# Side-chain variants of a nanobody against an AA1-like domain

The target is an AA1-like domain-containing protein from Pleosporineae, possibly a single domain of it: MKFLAAATLFGFAAAAVETVTISNFGYVGVNGYPQISFQLSVDGVSCAADHFTADSLGNKCDNPEWTFDIFEAQGRKIRLHHTVDGVTHTGDFLIRLNGPIPTVLDQIGTSTADLDKITS

The starting binder is a 125-residue nanobody: DVQLVESGGGLVQPGGSLRLSCAASGFTFGILVMGWFRQAPGKEREFIGAIAWGGGTTYYAVSEKGRFTISRDNSKNTLYLQMNSLRPEDTAVYYCAALVNYLTSSGLELLKRYWGQGTLVTVSS

A model of the two together, with the target as the first chain:
């Protein structure tokens, strides 16, 4: 299971870190509760949550390998979790938002980070 | 296929009034918010105001005080902009926008923004 004696092969250790981009992040709060949605650069995975507060954990994406946590209002801080074969890698993302009113905001640019922490 | 169709634009004299309409159709999900924007020649698109579709709360840009009124008719999925005391500097293409939930095949509700093609308002003698 820990086949890391082969870590010297291919430079595979360098390719083991997954880099993900969050794009098309949107926030709406006009109806009295928050809604967010966003997309990952991986395989068209989309994620969304509504009726959350800060510290909302374990939110699902449309691919069961992916979940995310929300740490700030409007979803400005996201922790992504990618679980494959029981191993979970995580990374933190700061989302830059702007919009015409405080309750309708869209992402400025994109947010990219490595999933360089292992959790279980 | 979601469509937003603006109407009611045209030529109007200074001091006049005009009512714009935006009819929304072709969606299978609920509208969350609709709003009006405008773009004058050589300028960036400017927010005018918006309305929360469910609750009807209106929001106006700080610069748009007292002359413009946003309203809606939920039964017709139609947004309105009443413009009074029009001035030459109100000359612009006026755009309707909507923010809508849509449902993925996996049941996920995502946010999507739609824009109309715009209606020209010219305020001139």
């Amino acid at each position: 299971m820990k086949f890391l004696a082969a870590a010297t092969l291919f430079g595979f250790a360098a390719a083991a870190v997954e880099t993900v981009t969050i794009s098309n992040f949107g926030y709406v709060g006009v109806n009295g509760y928050p809604q967010i949605s966003f997309q990952l650069s991986v395989d068209g995975v989309s994620c969304a949550a509504d009726h959350f507060t800060a510290d909302s954990l374990g939110n699902k994406c449309d691919n069961p390998e992916w979940t995310f946590d929300i740490f700030e209002a409007q979803g400005r801080k996201i922790r992504l979790h990618h679980t494959v074969d029981g191993v979970t890698h995580t990374g933190d993302f700061l989302i830059r938002l702007n919009g015409p009113i405080p309750t309708v905001l869209d992402q400025i640019g994109t947010s990219t980070a490595d999933l360089d922490k292992i959790t279980s | 296929d979601v469509q937003l169709v603006e109407s009611g634009g045209g030529l109007v004299q200074p001091g006049g009034s005009l009512r714009l309409s935006c009819a929304a159709s072709g969606f299978t999900f609920g509208i969350l918010v609709m709003g009006w924007f405008r773009q004058a020649p050589g300028k960036e698109r400017e927010f005018i105001g918006a309305i929360a579709w469910g609750g009807g709360t209106t929001y106006y840009a700080v610069s748009e005080k007292g002359r413009f009124t946003i309203s809606r008719d939920n039964s017709k999925n139609t947004l309105y902009l009443q413009m009074n005391s029009l001035r030459p500097e109100d000359t612009a293409v006026y755009y309707c926008a909507a923010l809508v939930n849509y449902l993925t095949s996996s049941g996920l509700e995502l946010l999507k923004r739609y824009w109309g093609q715009g209606t020209l308002v010219t305020v001139s003698s």

Numbering runs sequentially along each chain, with no antibody scheme. The site covers target strand residues G26–V28, Q35–S37, Q39, S46–A48, D50 and V104–D106, plus loops carrying V30, N31, Y33, K60–D62, P100 and I101. The nanobody lays CDR3 against the strands, while CDR2 and the framework meet the loops. Every structure and binding outcome here is computed, not measured.

Each variant is built on the running best and compared with it. Mutations are always in the binder.

## L32→F/L108→P

L32 in CDR1 only grazes target V28, V30, N31 and Q35, while L108 in CDR3 rests on target S46, C47, A48 and D62. Predicted affinity following the pair turns out far lower. The variant has no reliable pose to inspect. Proline may distort CDR3, or phenylalanine may crowd the interface.

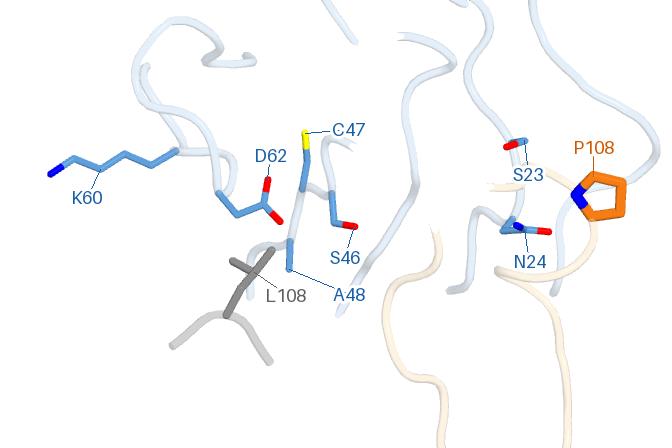
L108→P, with the variant laid onto the earlier pose, showing the old side chain in gray, the new in orange, and target residues including S46–A48 and D62 in blue. The close-ups each come from a single predicted structure, whose polar contacts are dashed; the discussion ignores those that don't recur across predictions.

## E109→Y

E109 in CDR3 holds its carboxylate close to that of target D50. When E109→Y is applied, the modelled interaction strengthens, and this becomes the running best. The tyrosine merely brushes target Q35–S37, A48 and D50, so the gain probably comes from removing charge repulsion.

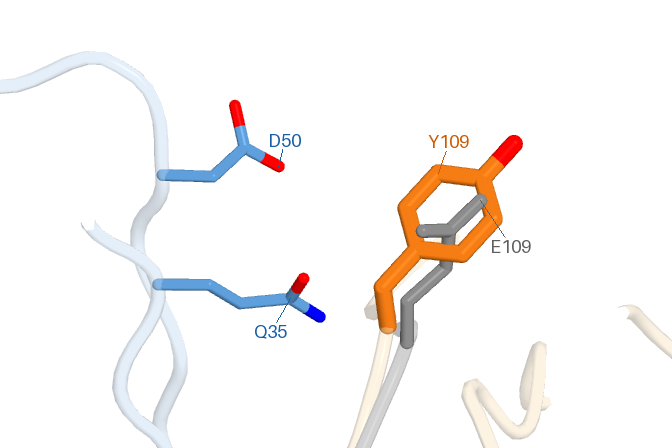
E109→Y beside target Q35 and D50.

## L108→W

In the running best, L108 sits against target C47, A48, C61 and D62. Think of L108→W as a large downgrade to predicted binding. The indole lies against the target's K60–D62 loop and gives up C47 and A48, which suggests it is too bulky for the leucine's place on the strand.

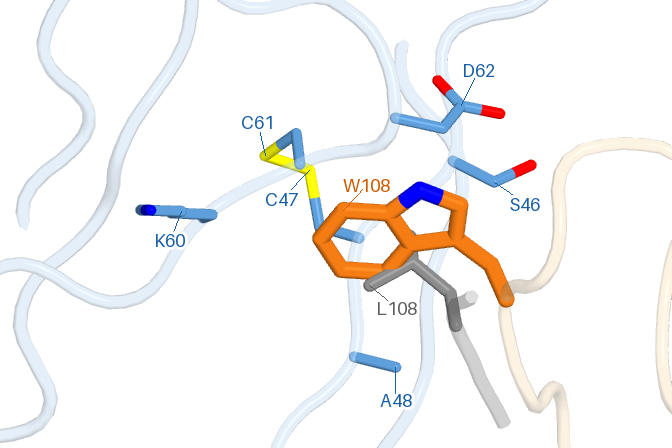
L108→W with target S46–A48 and K60–D62.

## Y59→W/N101→Y

Y59 in CDR2 leans on target I101, and binder N101 in CDR3 hydrogen-bonds to target Q35. Note that the pair is expected to weaken the complex greatly. W59 touches both V30 and I101 of the target, but Y101 finds no lasting partner. Losing the hydrogen bond is a plausible cause, although neither mutation is tested alone.

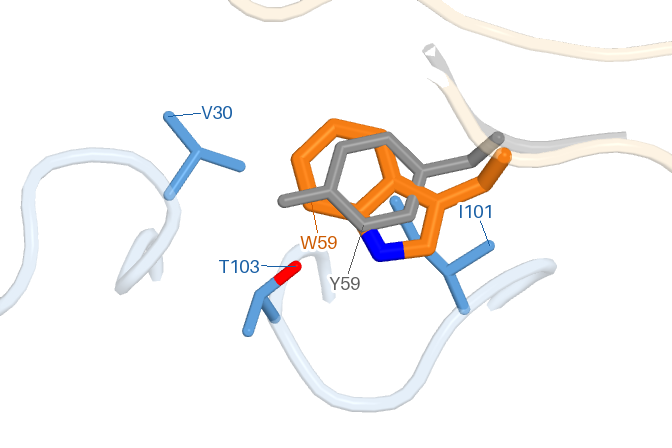
Y59→W near target V30, I101 and T103.

## L108→D/L110→F

Both CDR3 leucines lie on the target, L108 on its C47, A48, C61 and D62, and L110 on its S37 and S46. The double change hurts predicted binding badly. No dependable pose emerges. Aspartate would bring a negative charge near target D62, and phenylalanine may not fit over the serines, but their effects cannot be separated.

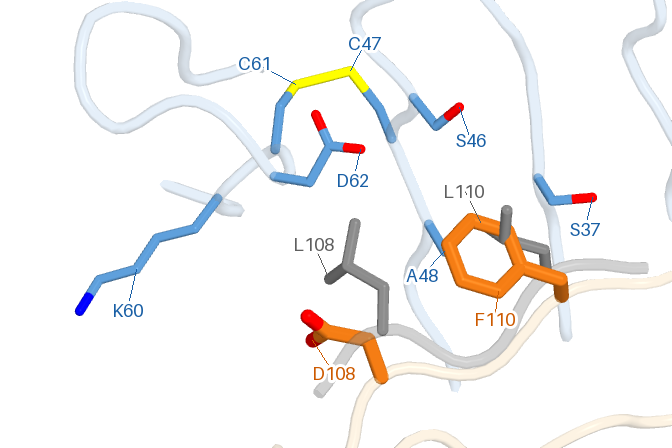
L108→D/L110→F with target S37, S46–A48 and K60–D62.

## L99→K

L99, near the start of CDR3, makes a hydrophobic contact with target V28. Computed affinity following L99→K turns out higher, and the lysine joins Y109 in the running best.

K99 keeps target V28, adds V104, hydrogen-bonds to the L105 backbone and forms a salt bridge with D106. Binder L32 also settles onto target V28. Lysine's methylenes seem to do the leucine's job while its amino group reaches an acidic partner.

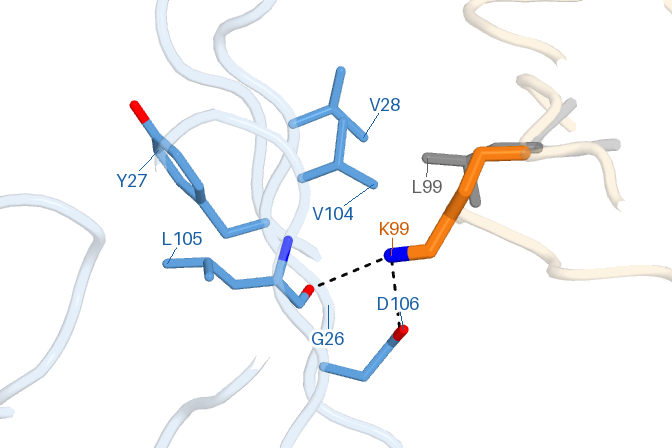
L99→K with target G26–V28 and V104–D106.

## N101→S

Binder N101 still hydrogen-bonds to target Q35. With N101→S applied, predicted binding persists about unchanged, and asparagine stays. Serine makes a hydrogen bond to the same residue, although binder K99 loses touch with target V104. Either small polar side chain appears adequate here.

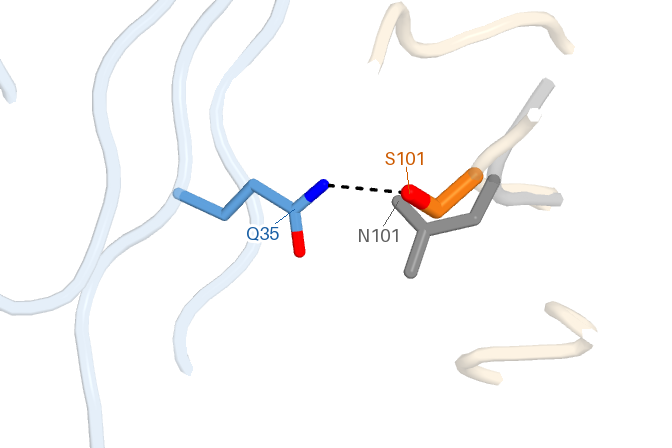
N101→S beside target Q35.

## S105→P/L111→I

S105 in CDR3 has no persistent target contact. L111, further along, covers target G26, Y27, V28, Q35 and I36 and makes a backbone hydrogen bond to target S37. Think of this pair as an upgrade to modelled binding, and both mutations are carried forward.

P105 likewise has no steady partner, I111 keeps the leucine's contacts, and binder L108 loses one with target S46, so the contacts do not explain the gain. Proline might stiffen the loop, or β-branched isoleucine might favor an extended backbone, but neither can be credited alone.

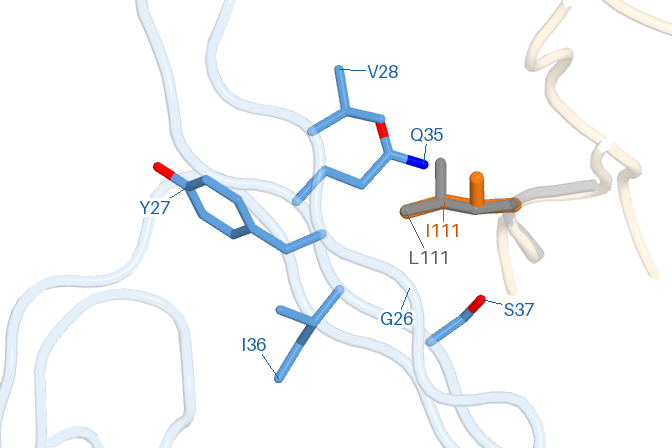
L111→I with target G26–V28 and Q35–S37.

## I111→S

I111 now spans the two target strands at G26–V28 and Q35–I36. Note that I111→S is expected to weaken the complex severely. Serine retains the backbone hydrogen bond to target S37 but none of the packing. That bond apparently cannot make up for leaving a largely nonpolar patch uncovered.

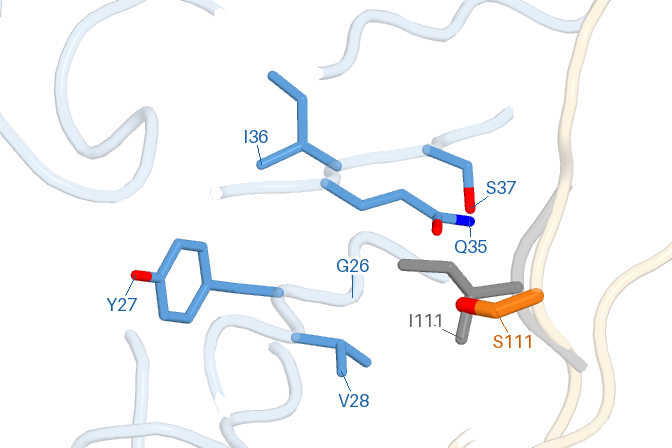
I111→S with target G26–V28 and Q35–S37.

## L32→Q/L110→H

L32 touches target V28 and has a backbone hydrogen bond to target N31, while L110 lies over target S37 and S46. The combined change is predicted to hurt binding substantially. Q32 adds a hydrogen bond to target N31 but leaves V28, H110 trades target S46 for F38, and binder I111 loses target Y27. The new polar contact probably fails to repay the disturbed packing, though either mutation could be responsible.

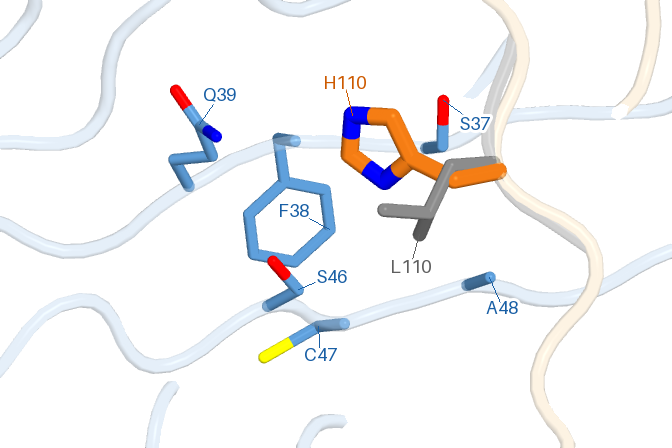
L110→H with target S37–Q39 and S46–A48.

## K99→R

K99 runs along target V28 and V104, bonding to the L105 backbone and pairing with D106. Predicted affinity following K99→R turns out much the same, so lysine remains. Arginine keeps the packing and salt bridge without the backbone bond. This suggests that a long side chain ending in a positive charge is what matters.

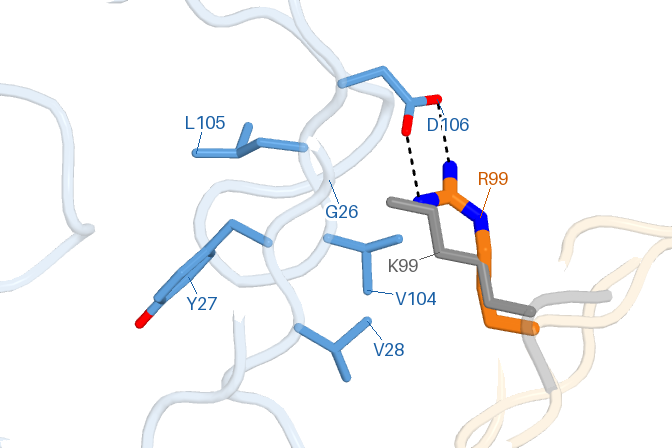
K99→R with target G26–V28 and V104–D106.

## G54→S

G54 in CDR2 makes a backbone hydrogen bond to target N31. When G54→S is applied, binding is expected to stay about level, and glycine is retained. S54 only skims target N31, so that hydrogen bond may contribute little.

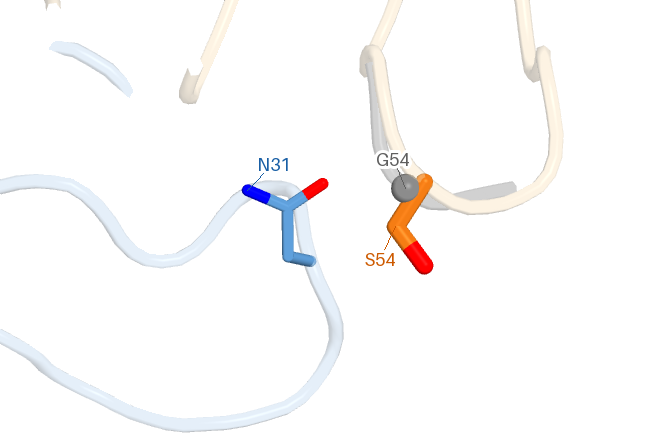
G54→S beside target N31.

## L108→Y

L108 bridges the target's strand residues C47 and A48 and loop residues C61 and D62. Think of L108→Y as a downgrade to computed binding. Tyrosine lies along target K60–D62 and hydrogen-bonds to the C61 backbone but, like tryptophan, abandons the strand. Holding strand and loop together seems worth more than the added bond.

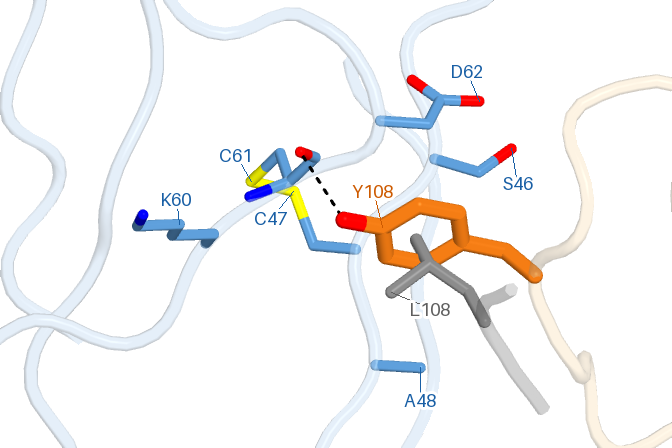
L108→Y with target S46–A48 and K60–D62.

## S106→N/L110→S

Binder S106 in CDR3 touches target D62, and L110 covers target S37 and S46. Note that these mutations are expected to weaken the complex. N106 stays on target D62 and gains a hydrogen bond to its backbone, whereas S110 scarcely reaches target S37. The missing leucine packing is a likely cause, although no variant isolates it.

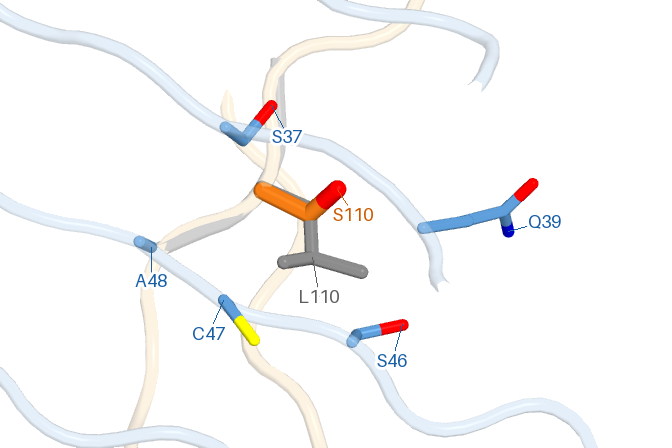
L110→S with target S37, Q39 and S46–A48.

## Y109→L

Y109 has only glancing contact with target Q35–S37, A48 and D50. The Y109→L change is roughly neutral for predicted binding, and tyrosine stays. Leucine brushes the same residues, supporting the idea that the earlier gain comes from losing the glutamate's charge and owes little to the ring.

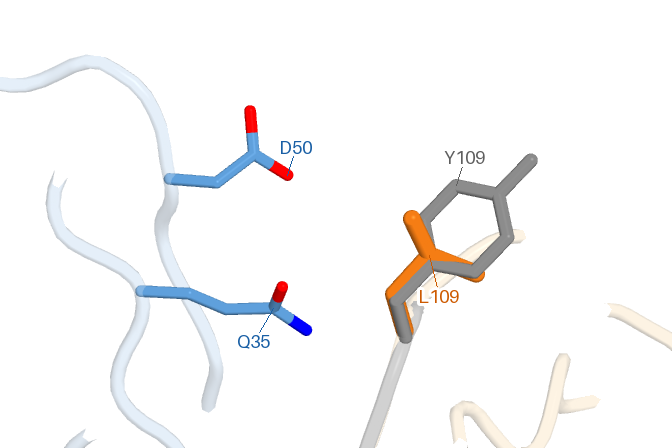
Y109→L beside target Q35 and D50.

## L32→F/L108→Y

L32 engages target V28 and N31, and L108 engages target C47, A48, C61 and D62. Modelled affinity following the pair turns out far lower.

Y108 again bonds to the target C61 backbone and leaves the strand. F32 spreads over target V28, V30 and Q35 but loses its bond to N31. Nearby, binder V33 and A52 come off target V30, and binder G54 loses its bond to target N31. Since L108→Y alone costs less, phenylalanine probably adds harm by displacing its neighbors.

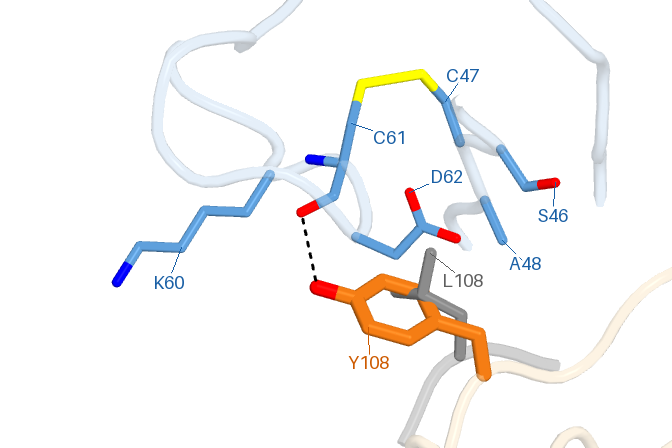
L108→Y in the double variant, with target S46–A48 and K60–D62.

## I111→F

I111 rests on target G26–V28, Q35 and I36, with its backbone bond to target S37. When I111→F is applied, the interaction is predicted to weaken. Phenylalanine keeps all these contacts and also presses on target S37, so no lost contact explains the result. The ring may simply fit less comfortably.

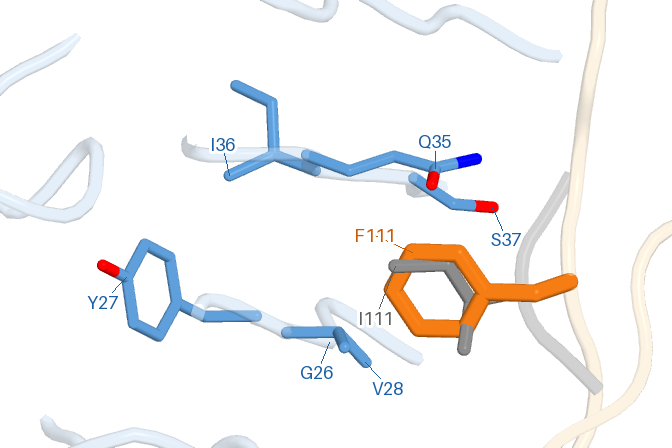
I111→F with target G26–V28 and Q35–S37.

## The final design

The overall best carries L99→K/S105→P/E109→Y/L111→I. It is predicted to bind far better than the start, with a confidently modelled interface.

Final sequence: DVQLVESGGGLVQPGGSLRLSCAASGFTFGILVMGWFRQAPGKEREFIGAIAWGGGTTYYAVSEKGRFTISRDNSKNTLYLQMNSLRPEDTAVYYCAAKVNYLTPSGLYLIKRYWGQGTLVTVSS

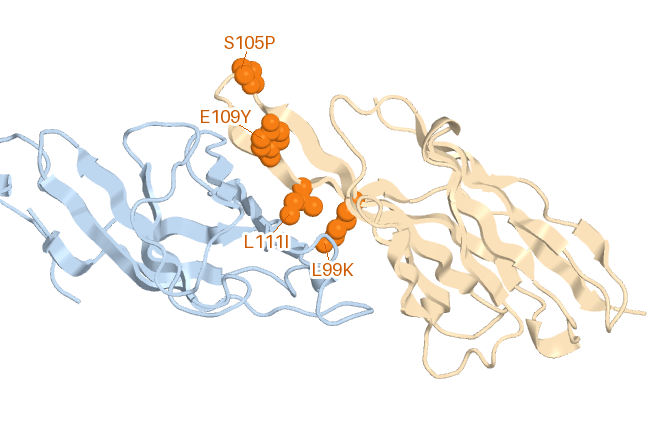
The final complex, with the target in pale blue, the binder in pale orange and the side chains that differ from the start as orange spheres.

## What this target wants from a binder

The predictions favor a CDR3 that lays medium-sized aliphatic side chains on the target strands. Binder position 111 covers target G26–V28, Q35 and I36, and does best as isoleucine, introduced together with P105. Position 108 prefers leucine, which reaches both target C47–A48 and C61–D62. Leucine also looks preferable at 110, though it is only ever replaced alongside another mutation.

They also favor attention to the target's acids, with lysine or arginine at binder 99 to pair with target D106, and an uncharged residue at binder 109 beside target D50. At binder 101, asparagine or serine supplies the hydrogen bond to target Q35. Binder R113 also pairs with target D106, and framework F37 and F47 meet the target's P100–I101 loop, but these positions go untested.

The models argue against aromatics at binder 108, serine or phenylalanine at 111, and probably phenylalanine at 32. In these predictions, variants that gain a hydrogen bond while giving up aliphatic packing come out behind.